# Sequence variants of a minibinder against a Fusobacterium protein

The target was the dinitrogenase iron-molybdenum cofactor protein from Fusobacterium.

Target sequence: MNNEILRVGFPTNDEVTVEEHFGHCEKFAVFSIKDGEIVNKEILVAPEHAPGVFPRFIADNNINVVITGGMGQRAIDLIKGNGGEVILGAQGNIEDILKIYLEGELYSKGSACAHHHHDHE

Starting binder sequence: SDFEEEFRRISAYIKRRLAPVRRERELYALVRELEREIEGYPPRARKYAFGVLMDEFTDAMIAIEELRNN

A model of the two together, with the target as the first chain:
Amino acid sequence: MNNEILRVGFPTNDEVTVEEHFGHCEKFAVFSIKDGEIVNKEILVAPEHAPGVFPRFIADNNINVVITGGMGQRAIDLIKGNGGEVILGAQGNIEDILKIYLEGELYSKGSACAHHHHDHE
Amino acid sequence: SDFEEEFRRISAYIKRRLAPVRRERELYALVRELEREIEGYPPRARKYAFGVLMDEFTDAMIAIEELRNN
Repeated sequence: MNNEILRVGFPTNDEVTVEEHFGHCEKFAVFSIKDGEIVNKEILVAPEHAPGVFPRFIADNNINVVITGGMGQRAIDLIKGNGGEVILGAQGNIEDILKIYLEGELYSKGSACAHHHHDHE
Repeated sequence: SDFEEEFRRISAYIKRRLAPVRRERELYALVRELEREIEGYPPRARKYAFGVLMDEFTDAMIAIEELRNN
């Protein structure tokens, strides 16, 4: 059944640009996606910077994909272990990044095989 | 650039300081110590270093929580 909502979250301090560090943000911009289209946008207040809180916040808000500049490896593993996706190395305008993601062109930093189909031509 | 090397050193330092911590109380004390140290950094390095500290703080607490559950 492909009627599920995909929720894509971006750590942010200004609601416009993605934050470089997952654990250091004041807000999350969360987009709900259905059938490849944005059906909702909300701004969540990030939890206090306390141990274990950010991964639980992701799970509690049903955020399936986190897109950020960087994230600690244990937080990555925990999010992925709960069935989530993490995309690293993102910079700039959140809505521009989201568009690239929805077009299938956004790749995590260090994913060597994802984007090089014709680089050698 | 000189900034990239400085930032790599800061990241490695913070990670090294937090890596051996296995107790929650010790972790909070060390994070507060590092926050005070980072306040003495140049503004550009301070923002970067605090971001790294918060990421590593989160990772350290996940590790401690795993020890408690196992």

All structures and all changes in binding were computed, and none was measured.

## Trial 1: Y48L

Introducing Y48L into helix 3 of the binder decreased its predicted affinity for the target. The replacement exchanged an aromatic ring and its hydroxyl for a smaller aliphatic side chain. Neither the variant nor the starting design could be placed reliably on the target, so contacts could not explain the loss. The starting design remained the parent sequence, the best design so far and the basis for the next trial.

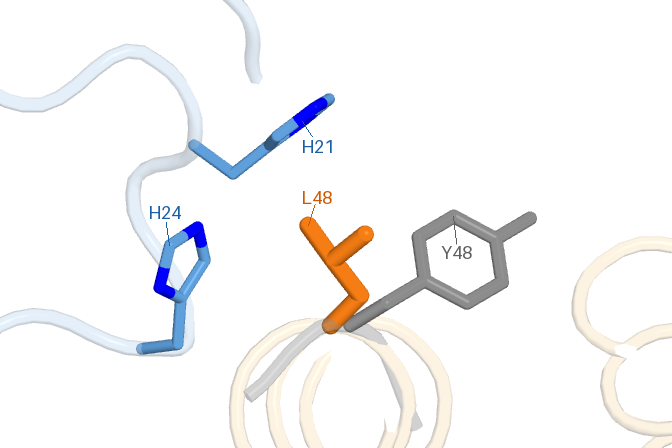
Y48L near target H21 and H24, with the old binder laid onto the new pose, the old side chain in gray, the new one in orange and target residues in blue. Here and below, any dashes link polar atoms that lie close in one sampled model; some don't hold up in repeat predictions, and the text doesn't count them.

## Trial 2: D55M

With the parent sequence as the baseline, D55M lowered the computed affinity. Methionine put a flexible, nonpolar side chain on helix 3 in place of a short, charged one. The binding mode remained uncertain, and the replacement was dropped.

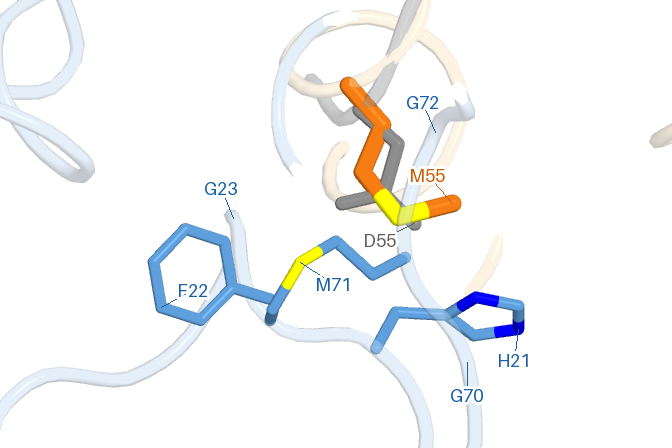
D55M among target H21, F22, G23, G70, M71 and G72.

## Trial 3: D55Q

Introduced into the parent sequence, D55Q produced a loss in predicted binding and was not kept. Glutamine removed the charge but stayed polar, and again no dependable complex emerged. Together with D55M, this suggested that a longer, neutral side chain at position 55 was not enough to establish an interface.

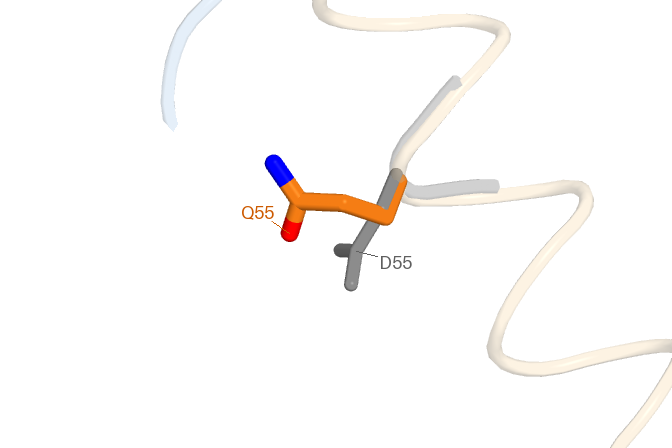
D55Q, with the old binder laid onto the new pose and no target residue near enough to draw.

## Trial 4: D59N

The effect of D59N on modelled binding, judged against the parent sequence, was a reduction. This helix 3 replacement preserved the size of the side chain while turning its carboxylate into a neutral amide. There were no trustworthy contacts to interpret, and D59 was retained.

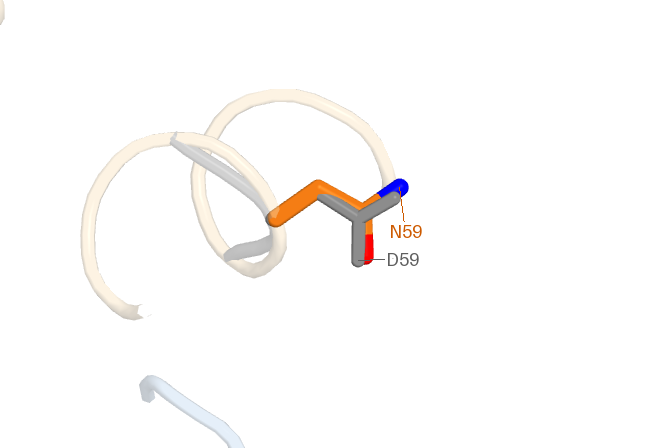
D59N, with the old binder overlaid on the new pose and no target residue within drawing range.

## Trial 5: I62Y

With I62Y, the interface was predicted to be worse than that of the parent sequence. A branched aliphatic residue on helix 3 gave way to a larger aromatic one. The binder's position on the target was still unresolved, leaving the cause unknown, and I62 was kept.

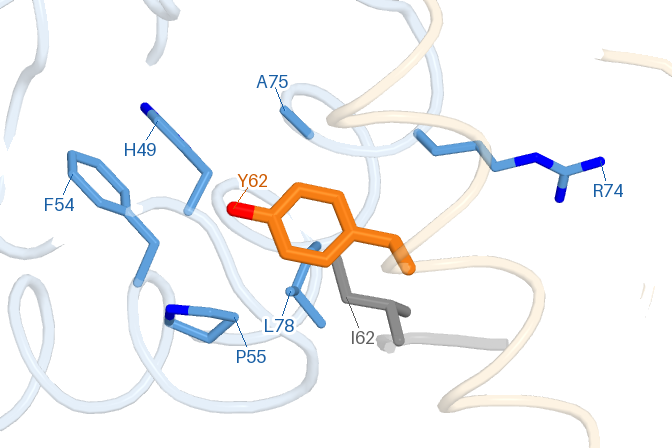
I62Y beside target H49, F54, P55, R74, A75 and L78.

## Trial 6: F7K and A63L

Introducing F7K and A63L together greatly increased the predicted affinity, and the binder now adopted a well-defined position on the target. L63, on helix 3, lay against target R74, whereas K7, on helix 1, made no persistent contact with the target.

Leucine reaches farther than alanine and may have supplied useful packing along the aliphatic part of the arginine. Lysine may also have helped by replacing a hydrophobic ring with a side chain better suited to water. Neither replacement was tested alone, so the gain belonged to the pair, and both entered the parent sequence.

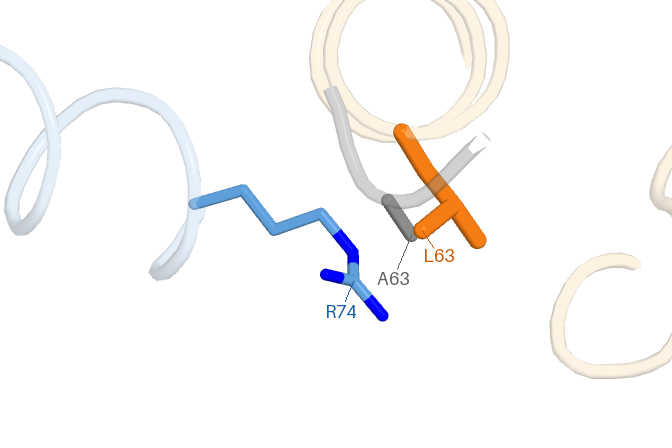
A63L next to target R74.

## Trial 7: F57A

Relative to the new parent sequence, F57A raised the computed affinity by a large margin. On helix 3, F57 had rested against target H49, while A57 met target P51 and the binder shifted its position. Binder L27 and Y28, on helix 2, came into contact with target P51, and binder K47 formed a salt bridge with target E19. In exchange, binder E24 left target P51, binder M54 left target G23, and binder D55 lost its hydrogen bond to target H21.

The phenyl ring had probably obstructed a better fit, in which a methyl group left room for helices 2 and 3 to gather around the proline. F57A was carried forward.

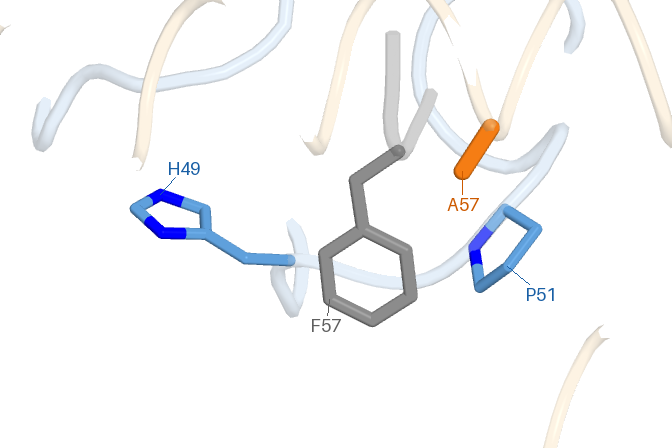
F57A with target H49 and P51.

## Trial 8: E4K, Y48H and D55N

Introduced into the parent sequence, E4K, Y48H and D55N produced a gain in predicted binding. Position 4, on helix 1, had no lasting target contact before or after. On helix 3, Y48 had leaned on target E20 and H21, whereas H48 both packed against H21 and formed a hydrogen bond with it. D55 had contacted target H21 and hydrogen-bonded to the backbone of target G23, while N55 bonded to the backbone of both G23 and G70. Elsewhere, binder K7 gained a salt bridge with target E20, binder M54 returned to target G23, and binder V52 lost its packing against target H21.

An amide can donate as well as accept hydrogen bonds, which may have suited N55 to bridging these target loops, and the compact, polar H48 plausibly suited the neighboring histidine. Their separate contributions were not resolved, and all three replacements joined the parent sequence.

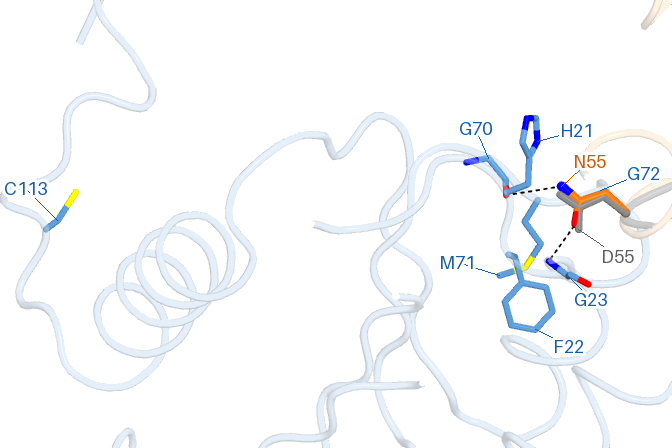
D55N among target H21, F22, G23, G70, M71, G72 and C113.

## Trial 9: H48D, D59F and E66F

The effect of H48D, D59F and E66F on computed binding was a large reduction from the parent sequence. All three positions lay on helix 3 and had made polar contacts. H48 had hydrogen-bonded to target H21, and E66 had formed a salt bridge with target R74. D59 had sat against target G72 and R74 while hydrogen-bonding to the backbone of Q73, R74 and A75.

The variant had no reliable binding mode. A carboxylate suits the exposed backbone NH groups at the start of a helix, and phenylalanine could reproduce neither that interaction nor the salt bridge. D48 also put a negative charge near the acidic target residues E19 and E20. Any of these changes could have contributed, and none was kept.

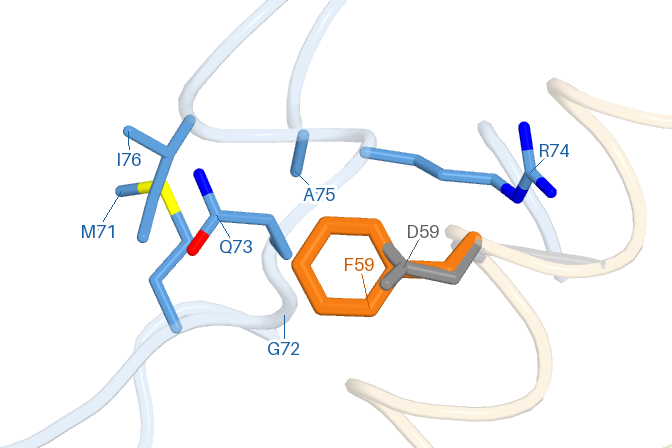
D59F near target M71 through I76, with the variant laid onto the earlier design's pose.

## Trial 10: H48T, G51Q and N55S

The modelled interface for H48T, G51Q and N55S was far worse than that of the parent sequence. In the parent, these residues ran along one face of helix 3, with H48 bonded to target H21, G51 just grazing target H21 and H24, and N55 bonded to the backbone of target G23 and G70.

The variant could not be positioned with confidence. Glutamine may have crowded the histidines where glycine had left space, and threonine and serine may have been too short to preserve the hydrogen bonds. These possibilities could not be separated, and the parent sequence was unchanged.

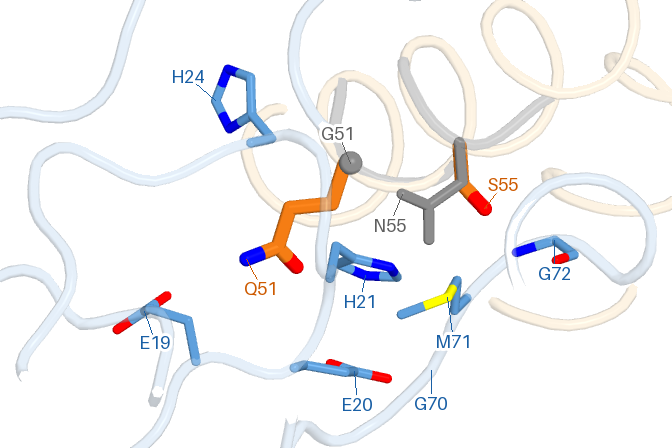
N55S and G51Q near target E19, E20, H21, H24 and G70 through G72, with the variant overlaid on the earlier design's pose.

## Trial 11: A57Y

Introducing A57Y into the binder sharply decreased its predicted affinity. A57 had touched only target P51, and the tyrosine reached target H49 as well. However, packing was lost between binder L27 and target P51, binder F50 and target H24, and binder M54 and target A50.

Both aromatic residues tried at this helix 3 position therefore contacted target H49, and both fared much worse than alanine. A bulky ring appeared to make its own contact at the expense of the surrounding fit. A57 was retained.

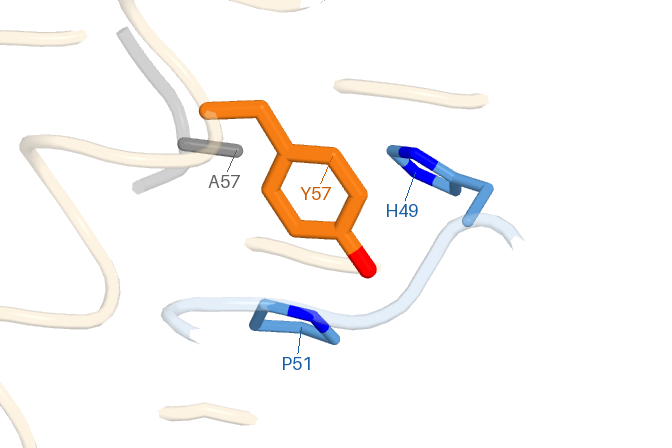
A57Y with target H49 and P51.

## Trial 12: L27W, T58S and D59L

With the parent sequence as the baseline, L27W, T58S and D59L greatly lowered the expected affinity. L27, on helix 2, had lain against target P51. On helix 3, T58 had hydrogen-bonded to the backbone of target G52 and packed against G52 and P55, while D59 had engaged the target backbone from Q73 to A75.

No well-defined complex was obtained. Tryptophan may have been too large beside the proline, serine lacked the methyl group of threonine, and leucine had no side-chain atoms for hydrogen bonding. As in trial 9, removal of D59 accompanied a large loss but was not isolated as its cause. The variant was discarded.

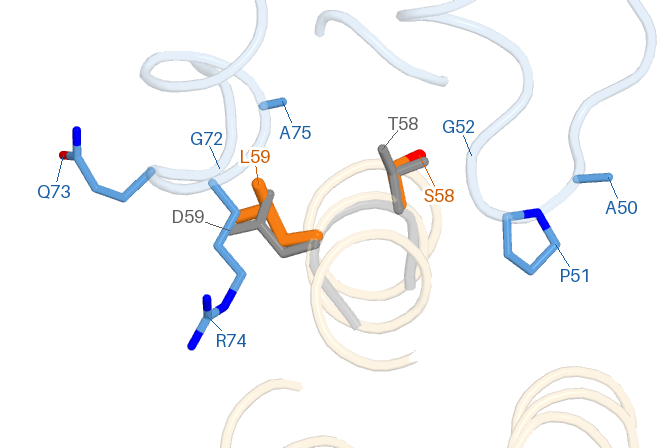
T58S and D59L near target A50 through G52 and G72 through A75, with the variant laid onto the earlier design's pose.

## Trial 13: G51N and N55D

Introduced into the parent sequence, G51N and N55D produced a large loss in predicted binding. The light contact of G51 with target H21 and H24, and the bonds from N55 to target G23 and G70, gave way to an uncertain placement of the whole binder.

Aspartate at position 55 had been compatible with a defined complex in trials 6 and 7, which cast suspicion on the added side chain at position 51. Crowding there would also fit trial 10, although G51 was never replaced alone. Neither replacement was adopted.

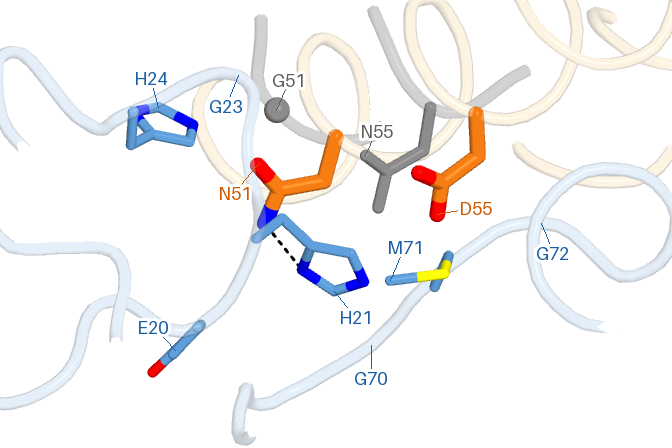
N55D and G51N among target E20, H21, G23, H24 and G70 through G72.

## Trial 14: T58I

Judged against the parent sequence, the effect of T58I on modelled binding was a reduction. Isoleucine made nonpolar contacts from helix 3 to target F22, P51, F54 and P55, but gave up the hydrogen bond that threonine had made to the backbone of target G52. Binder N55 gained a bond to the backbone of target F22, while binder H48 lost its bond to target H21 and binder M54 lost contact with target A50.

The broader hydrophobic contact apparently did not compensate for the missing hydroxyl and the disturbance nearby. T58 stayed in place.

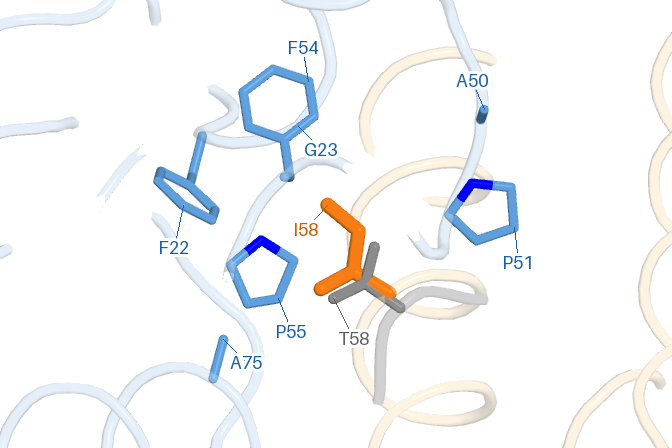
T58I surrounded by target F22, G23, A50, P51, F54, P55 and A75.

## Trial 15: V52H and N55S

With V52H and N55S, the computed interface was worse than that of the parent sequence. Position 52, on helix 3, only brushed target H21 as either valine or histidine. S55 made marginal contact with target M71 and G72 and lacked the bonds from N55 to the backbone of target G23 and G70. Binder H48 also lost its hydrogen bond to target H21, and binder M54 no longer rested against target H24.

Serine was probably too short to bridge the loops, although an effect of H52 could not be excluded. Both replacements were dropped.

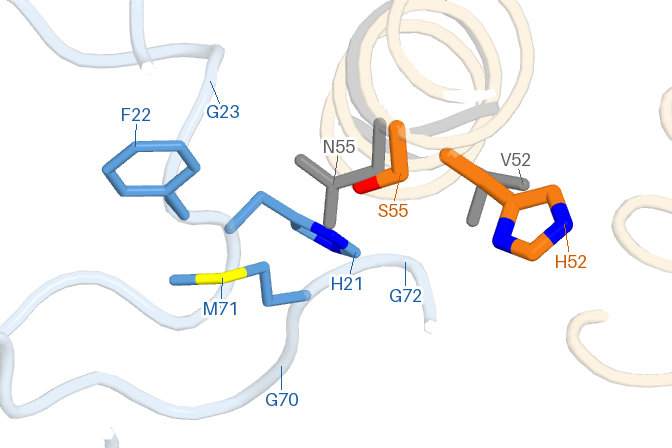
N55S and V52H near target H21 through G23 and G70 through G72.

## Trial 16: T58N

Introducing T58N into the binder left its predicted affinity essentially unchanged. Asparagine no longer packed against target G52, but it preserved the hydrogen bond to that residue's backbone and the contact with target P55. Set beside T58I, this suggested that hydrogen bonding mattered more at this helix 3 position than the exact shape of the side chain. The parent sequence kept T58.

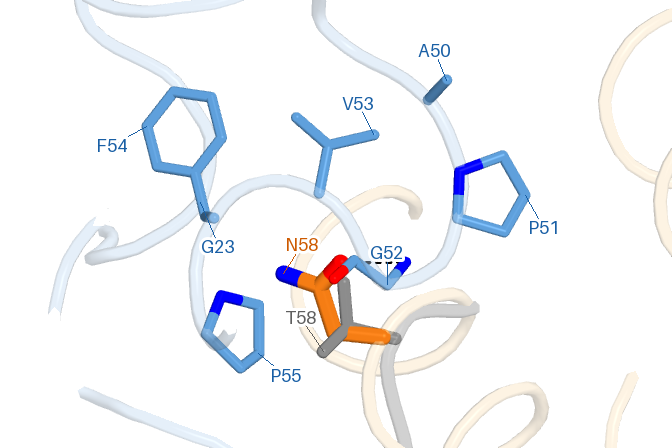
T58N near target G23 and A50 through P55.

## The final design

The best design overall was that of trial 8, which carried E4K, F7K, Y48H, D55N, F57A and A63L. It was predicted to bind far better than the starting design, through a confidently modelled interface.

Final binder sequence: SDFKEEKRRISAYIKRRLAPVRRERELYALVRELEREIEGYPPRARKHAFGVLMNEATDAMILIEELRNN

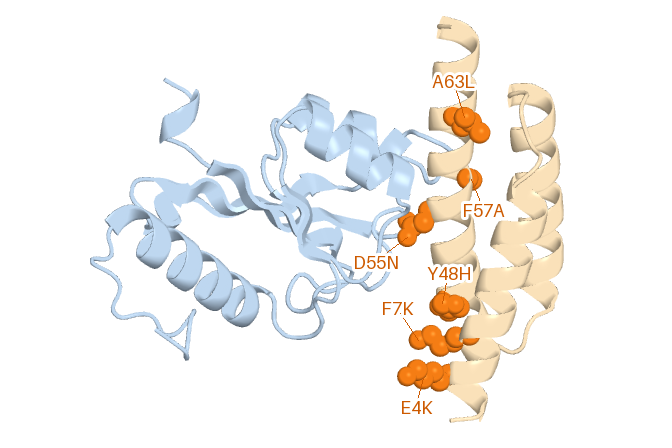
The whole final complex, with the target in pale blue, the binder in pale orange and the side chains that differ from the start as orange spheres.

## What the target wanted from a binder

The predictions favored an interface carried by helix 3, with compact polar side chains meeting the target backbone. These were asparagine at binder position 55 for target G23 and G70, threonine or asparagine at 58 for target G52, and aspartate at 59 for target Q73 to A75. Histidine at binder position 48 added a hydrogen bond to target H21.

Around these bonds, the models favored close nonpolar packing. Alanine at binder position 57 sat with L27, Y28 and M61 around target P51. Binder F50 and M54 covered target H24, I62 met target R74, A75 and L78, and L63 lay against R74. Complementary charges completed the interface, pairing binder K7, K47 and E66 with target E20, E19 and R74, respectively. Several of these roles rested on modelled contacts alone or on replacements made in groups.

The predictions most clearly disfavored an aromatic ring at binder position 57 and, less strongly, isoleucine at 58, even though Y57 and I58 each touched more of the target than the residues they replaced. Combined replacements also argued, with less certainty, against adding a side chain at 51, shortening 55 to serine or making 59 hydrophobic.